# Reading a nanobody interface on a DUF721 protein

The target is a DUF721 domain-containing protein from Candidatus Terrybacteria, possibly just one domain of it.

Target sequence: MGFLHLKQIIERERDAHPALREVGKIDGLRQAWETRGIALIPAPLQAHARSTVRLEAFRRECVVLRTEDASTAALLMMVRRDLLEVFRGHCPELSVRDVVIRHS

The binder is a 120-residue nanobody, numbered sequentially like the target rather than by an antibody scheme.

Starting design: QVQLQESGGGLVQAGGSLRLSCAASGSTSRILLRGWYRQAPGKEREFVAGITSAGIKHYADSVKGRFTISRDNDTVYLQMNSLKPEDTAVYYCAAHLRRRNPYAPQIVYWGQGTQVTVSS

Folding the sequences together gives this model.
């Protein structure tokens, strides 16, 4: 078992590390939110939504969006189905099941 | 297929008040946001105030505390108090519709505009 073999094992373990894969999934979903999800909001409200909404998590195949602004949460709820379509289209490999809107 | 009719513009002295009205007719079920924009000569049209179909109100920073938007059935109102010369503009009623799908263009219907002039 040479030095090169051990290096390959270490690199494979690192590449398969669950935390790094989860970061990759969240980054793709954030890009979908920032490029297409925000566009579902009426134009004059998009800048505020961009600054106050965070993609908090991807958990159990659900995208969790969080905002402390009740008015923005209501807007997201009004377009929740369209948001789901955005996430599914942008990240089909993730099999996104639902979009959850949290405000607090 | 939404028609918007503004009324209530006019000339007023600084510190005065005006109330704008916008009646909507046609297919209104897809409206996400109804509101007001304004355009002063030589400037771009800017958002003033809006009310969502859920009743949530939004205001530009420049009008917060002075303007109040409200809704009564098919009519949206903008109460403008403590008017300043910089509020002088053509005011447009607008309706922002929910997109048919995420990739469709955003559809906005506009009224014809009503002039508001605030003299110093």
């Amino acid at each position: 078992m040479g030095f090169l073999h051990l290096k390959q094992i270490i690199e494979r373990e690192r590449d398969a590390h669950p935390a790094l894969r989860e970061v990759g999934k969240i980054d793709g979903l954030r890009q979908a939110w920032e490029t297409r999800g925000i566009a579902l909001i009426p134009a004059p409200l998009q800048a505020h939504a961009r600054s106050t909404v965070r993609l908090e998590a991807f958990r159990r195949e659900c995208v969790v969006l969080r905002t402390e602004d009740a008015s923005t949460a209501a807007l997201l709820m009004m377009v929740r189905r369209d948001l789901l379509e955005v996430f599914r289209g942008h990240c089909p490999e993730l099999s996104v099941r639902d979009v959850v809107i949290r405000h607090s | 297929q939404v028609q918007l009719q503004e009324s209530g513009g006019g000339l007023v002295q600084a510190g005065g008040s005006l109330r704008l009205s916008c009646a909507a007719s046609g297919s209104t079920s897809r409206i996400l946001l109804r509101g007001w924009y304004r355009q002063a000569p030589g400037k771009e049209r800017e958002f003033v105030a809006g009310i969502t179909s859920a009743g949530i109100k939004h205001y530009a920073d420049s009008v917060k505390g002075r303007f109040t938007i409200s809704r009564d059935n098919d009519t949206v109102y903008l109460q403008m108090n403590s008017l300043k010369p910089e509020d002088t503009a053509v005011y447009y009623c607008a309706a922002h519709l929910r997109r048919r799908n995420p990739y469709a263009p955003q559809i906005v219907y506009w009224g014809q505009g009503t002039q508001v002039t605030v003299s110093s």

The site is mostly helical. Target residues R36 to L45, including the loop residue P42, form one side, and S71 to V86 the other. All structures and binding changes here are computed, not measured.

## L33I and H96A

The binder's L33, in CDR1, touches target P42 and L45, while H96, in CDR3, touches P42 and P44. Is binding diminished in this variant?

Prediction: Yes, greatly. No reliable pose emerges. Both edits alter the packing around P42, so either could be responsible.

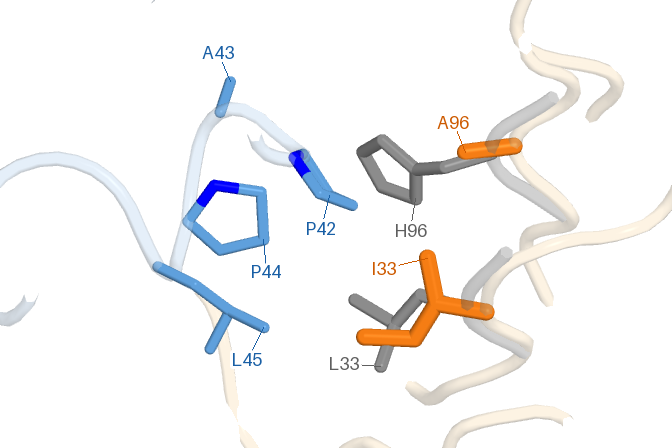
L33I and H96A overlaid on the earlier pose near target P42, P44 and L45, with old side chains gray, new ones orange and target residues blue. Each close-up shows one of several predicted models, with close polar atoms joined by dashes; the discussion ignores those that don't recur across predictions.

## H58Y and R99T

Binder H58, in CDR2, rests on target L45. R99, in CDR3, lies against A39 and hydrogen-bonds to its backbone. Would these edits change binding?

Prediction: Essentially no, so neither is kept. Y58 adds packing and a backbone hydrogen bond at target S71, while T99 only grazes L40. A gain and a loss may cancel.

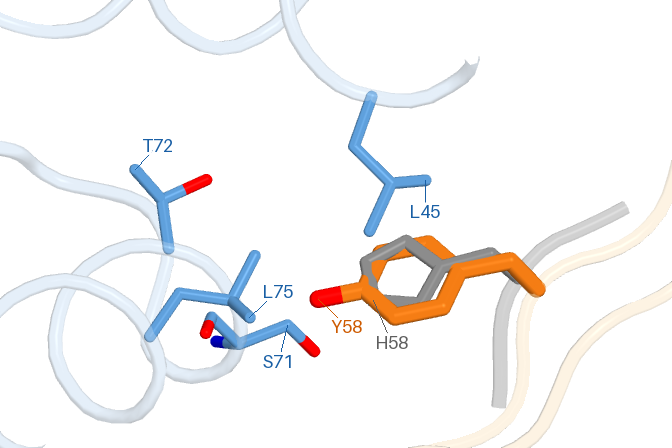
H58Y beside target L45, S71 and L75.

## L33I, H58Y and N101Y

Binder L33 and H58 share target L45, and N101, in CDR3, brushes E85. Are these edits worth making?

Prediction: Probably not; binding falls sharply. The binder shifts pose, putting I33 on target M78 and Y58 on M77 and M78, with Y101 making no steady contact. Suspicion falls on L33I, common to both large losses.

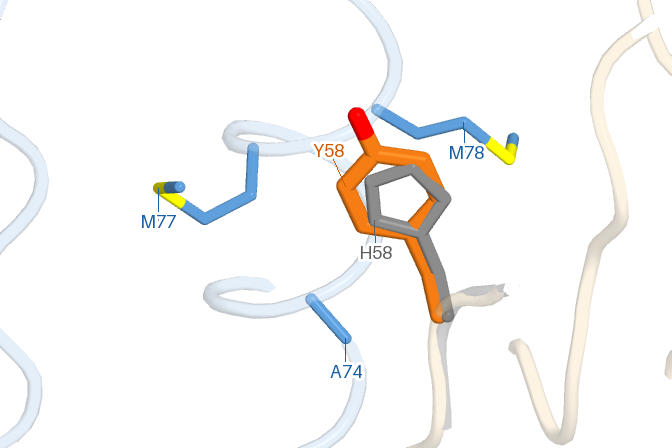
H58Y near target A74, M77 and M78, with the old binder overlaid on the new pose.

## L33A

This edit alone shortens the binder leucine that touches target P42 and L45. True or false: the variant and the starting design bind about equally?

Prediction: False; the variant binds far worse. The model finds no convincing pose. Alanine is probably too short to cover this nonpolar patch.

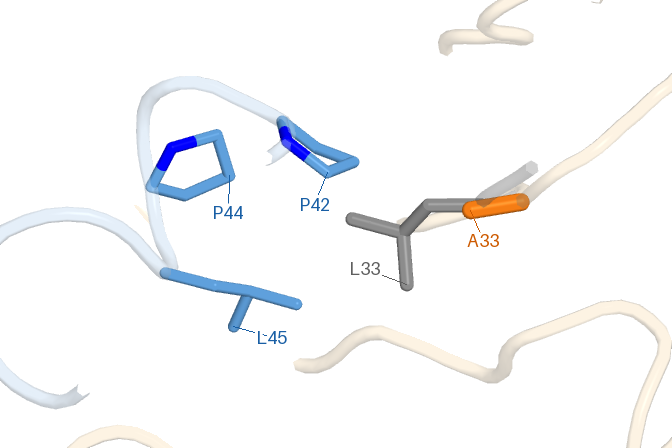
L33A overlaid on the earlier pose beside target P42, P44 and L45.

## H58V, N101H and Q106Y

Binder H58 touches target L45, N101 skims E85, and Q106, in CDR3, hydrogen-bonds to the backbone of I41 and A43. Would these edits tighten or loosen the grip?

Prediction: Loosen it. V58 still meets L45, H101 finds no lasting partner, and Y106 trades the hydrogen bonds for packing on P42. No single edit can be blamed.

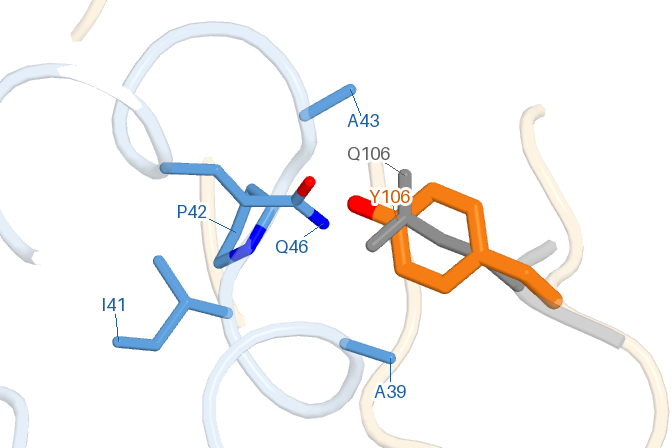
Q106Y near target I41, P42 and A43.

## P102E

Binder P102, in CDR3, sits against target D82, E85 and V86. What is the verdict on glutamate here?

Prediction: Unfavourable, with weaker binding. E102 touches R36 and V86 instead. It probably suffers from bringing negative charge near two acidic residues, and from giving up proline's rigidity.

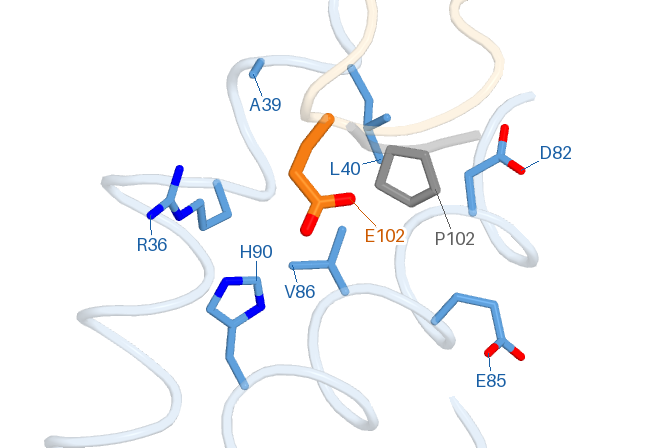
P102E among target R36, D82, E85 and V86.

## I56V and H58F

In CDR2, binder I56 touches target S71 and H58 touches L45. Is binding diminished in this variant?

Prediction: No, it is enhanced, and this becomes the best design so far. V56 meets S71 and A74, and F58 spans L45, S71 and L75. Binder F47 also gains L45, while T52 and A54 reach M78. A nonpolar ring plausibly suits these leucines, though the edits share the credit.

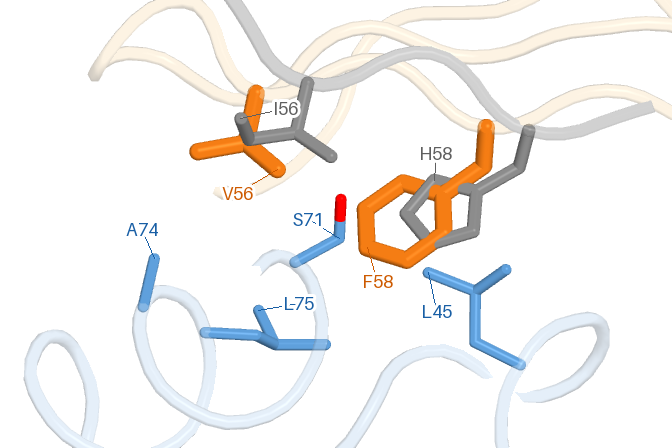
H58F and I56V against target L45, S71, A74 and L75.

## L33F, F58K and H96Q

Binder L33 and H96 flank target P42, and F58 bridges L45, S71 and L75. Would this variant bind differently from the best design so far?

Prediction: Yes, much more weakly. F33 adds contact with P44, but Q96 loses it, and K58 keeps only L45. Crowding near P42 and a charge beside the leucines could both contribute.

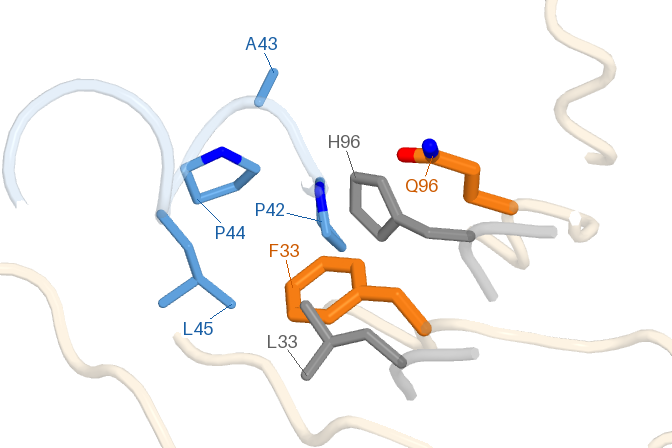
L33F and H96Q around target P42, P44 and L45.

## S53W, F58R and Y103E

Binder S53, in CDR2, grazes target M78, F58 covers L45, S71 and L75, and Y103, in CDR3, leans on R36. Are these edits worthwhile?

Prediction: Probably not; binding drops steeply. W53 packs against M78, and salt bridges join R58 to target D69 and E103 to R36. Exposed charge pairs may be poor compensation for lost aromatic packing, including that on L75.

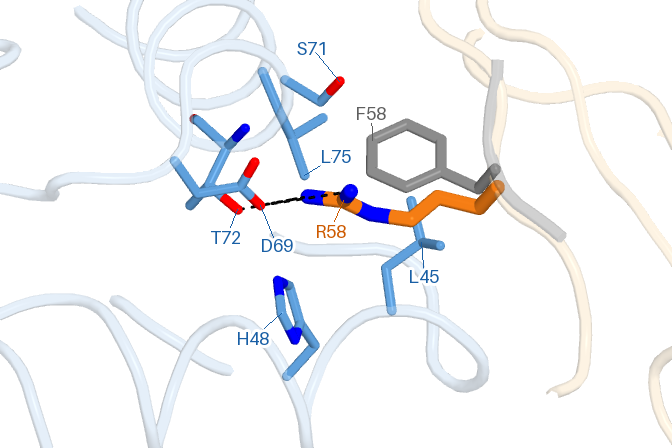
F58R near target L45, H48, D69 and L75.

## Q106M

Binder Q106 hydrogen-bonds to the target backbone at I41 and A43. True or false: methionine here leaves binding about the same?

Prediction: False; the variant binds better, and the edit is carried forward. M106 lies against L40 and P42, and binder Y103 gains a hydrogen bond to the V86 backbone. Nonpolar packing seems to outweigh the hydrogen bonds lost here and at binder R98 and R99.

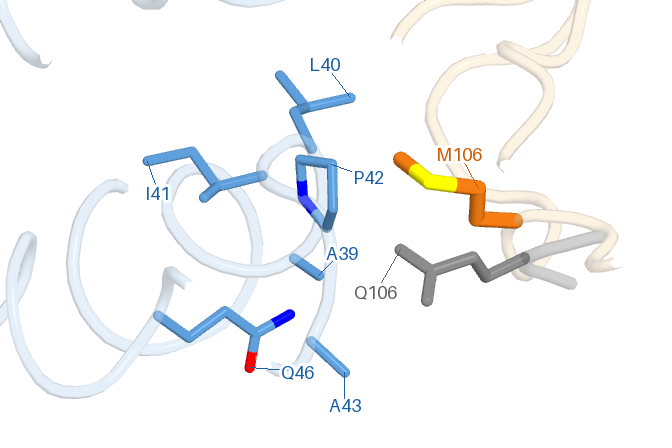
Q106M beside target L40, I41, P42 and A43.

## G55D

Binder G55, in CDR2, has no stable contact with the target. Would aspartate tighten or loosen the grip?

Prediction: Neither, likely, and glycine stays. D55 makes no steady contact either, so its charge presumably remains in solvent.

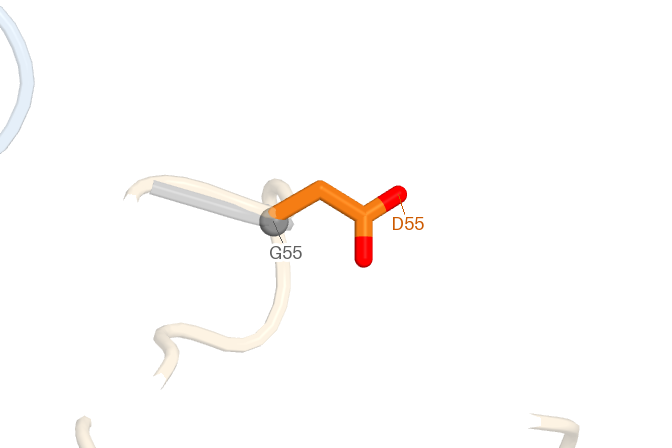
G55D, with no target residue close enough to draw.

## T52N and Y103Q

Binder T52 touches target M78. Y103 lies against R36 and V86, with its hydrogen bond to the latter's backbone. What is the verdict on these edits?

Prediction: Strongly unfavourable, with much weaker binding. No dependable pose is found. Polar amides may replace the packing poorly, but their separate effects are unknown.

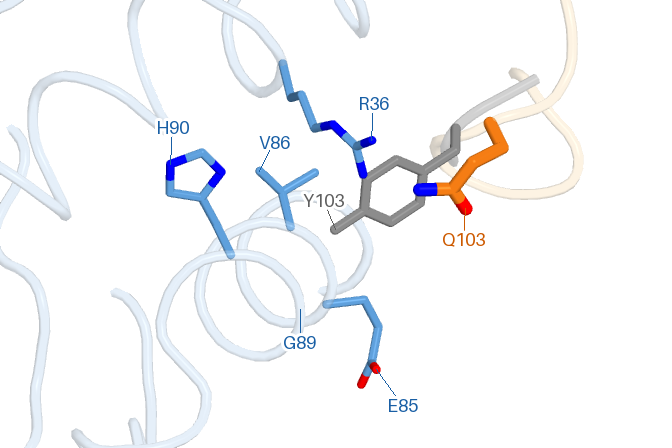
Y103Q near target R36, V86 and H90.

## P102K and Y103W

Binder P102 touches target D82, E85 and V86, and its neighbour Y103 touches R36 and V86. Is binding diminished in this variant?

Prediction: Yes, diminished. K102 merely brushes G89, forming no salt bridge with the nearby acids. W103 keeps R36 but loses V86. This part of the loop seems to fit the helix less closely.

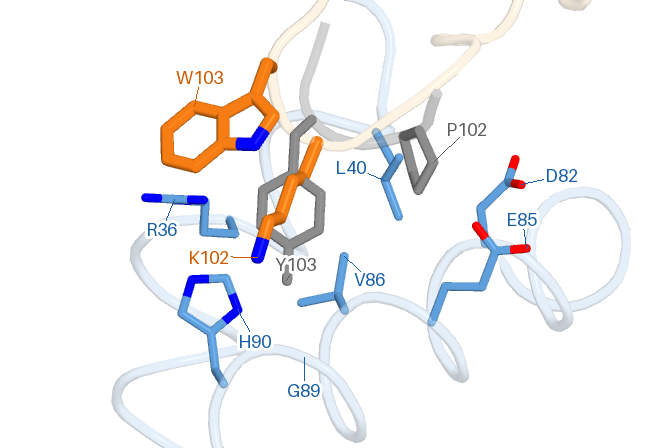
Y103W and P102K near target R36, D82, E85, V86 and G89.

## L33N, S53T and Y103I

Binder L33 covers target P42 and L45, S53 skims M78, and Y103 meets R36 and V86. Would these edits change binding?

Prediction: Yes, weakening it greatly. The model cannot place the binder with confidence. A polar residue at 33 is a plausible cause, as is losing the ring at 103.

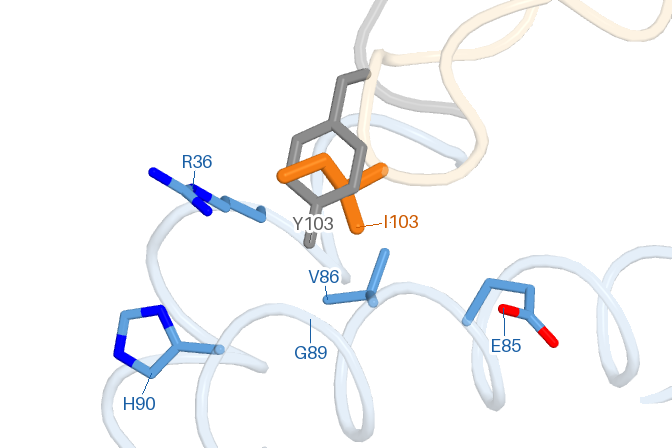
Y103I beside target R36, E85 and V86.

## L33P and P102A

Binder L33 rests on target P42 and L45, and P102 on D82, E85 and V86. Is exchanging both worth it?

Prediction: Probably not; binding falls a long way. No trustworthy pose results. Proline may distort CDR1 while alanine relaxes CDR3, and both offer less packing surface.

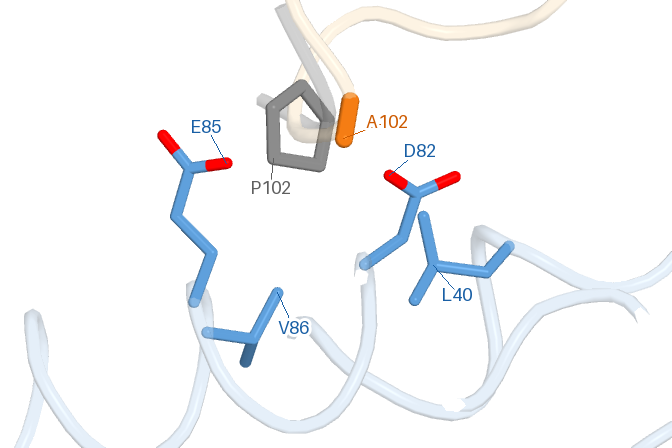
P102A overlaid on the earlier pose near target D82, E85 and V86.

## R34M, Y103F and M106D

Binder R34, in CDR1, has no steady target contact. Y103 touches target R36 and V86, and M106 touches L40 and P42. True or false: the variant and the best design so far bind about equally?

Prediction: False; the variant binds better, and all three edits are kept. M34 makes no steady contact, F103 retains R36, and D106 only grazes A43. Elsewhere, binder K57, R98 and R99 gain hydrogen bonds to the backbone of S71, M78 and A39, respectively, while P102 leaves D82 and E85. The edited residues' own contacts do not explain the gain; the loops may settle differently.

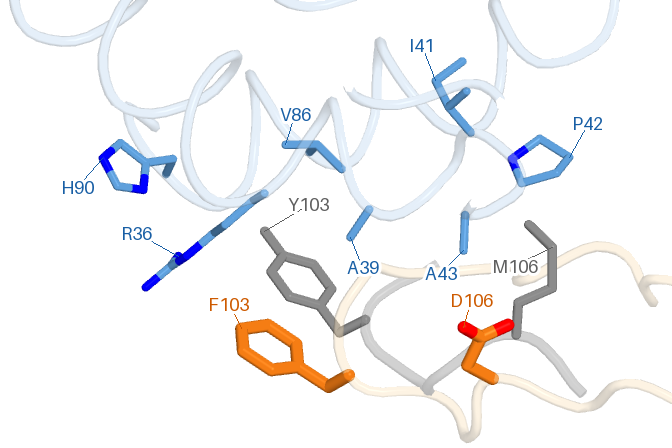
Y103F and M106D near target R36, P42, A43 and V86.

## R99P

Binder R99 lies against target A39 and hydrogen-bonds to its backbone. Would proline tighten or loosen the grip?

Prediction: Loosen it. P99 has no lasting target contact, and binder P102 moves from R36 to E85. Proline cannot donate a hydrogen bond and may also bend the loop.

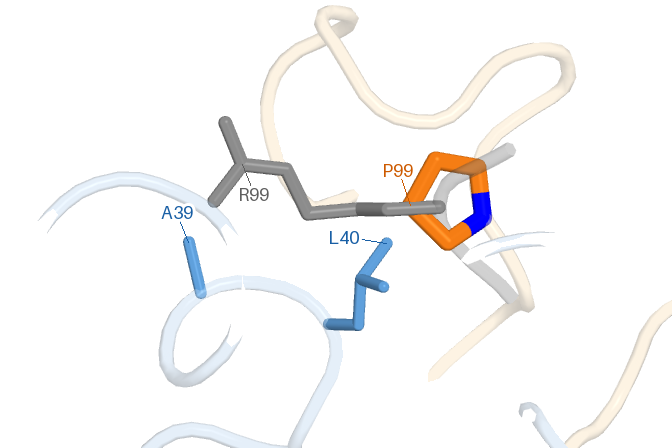
R99P beside target A39 and L40.

## F58H and F103Y

Binder F58 spans target L45, S71 and L75, and F103 rests on R36. What is the verdict on restoring both starting residues?

Prediction: Strongly unfavourable, with much weaker binding. H58 reaches only L45, and binder K57 loses its hydrogen bond to S71. Y103 still touches R36, which points to position 58 as the likelier cause without proving it.

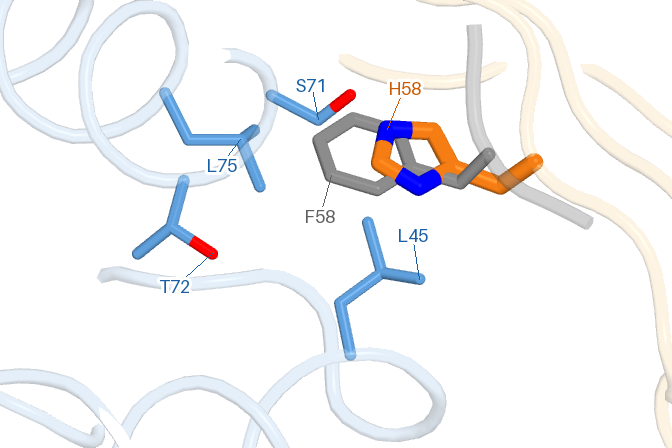
F58H beside target L45, S71 and L75.

## The final design

The best design overall carries R34M, I56V, H58F, Y103F and Q106D. It is predicted to bind far better than the start, with a confidently modelled interface.

Final design: QVQLQESGGGLVQAGGSLRLSCAASGSTSRILLMGWYRQAPGKEREFVAGITSAGVKFYADSVKGRFTISRDNDTVYLQMNSLKPEDTAVYYCAAHLRRRNPFAPDIVYWGQGTQVTVSS

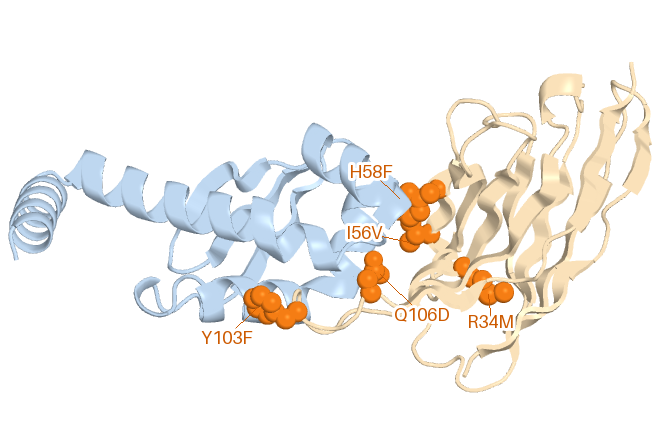
The final complex, with the target pale blue, the binder pale orange and side chains that differ from the start as orange spheres.

## What this target wants

The predictions favor nonpolar cover over target P42, P44, L45, L75 and M78. Binder L32, L33, Y37, F47 and H96 supply much of it. Keep leucine at 33: every variant replacing it fares far worse, although only alanine is tested alone.

In CDR2, they favor phenylalanine at 58 with valine at 56, covering target L45, S71, A74 and L75, and the small T52 and A54 against M78. In CDR3, they favor proline at 102 by V86, a ring such as phenylalanine at 103 against R36, and arginines at 98 and 99. R98 pairs with target D82, and R99 holds the A39 backbone, though threonine there is tolerated alongside H58Y. Position 106 is more flexible: methionine helps alone, yet aspartate appears in the best combination.

The predictions argue against glutamate at 102, proline at 99 and, less certainly, charge at 58. New salt bridges appear to be a poor trade for close packing on this surface.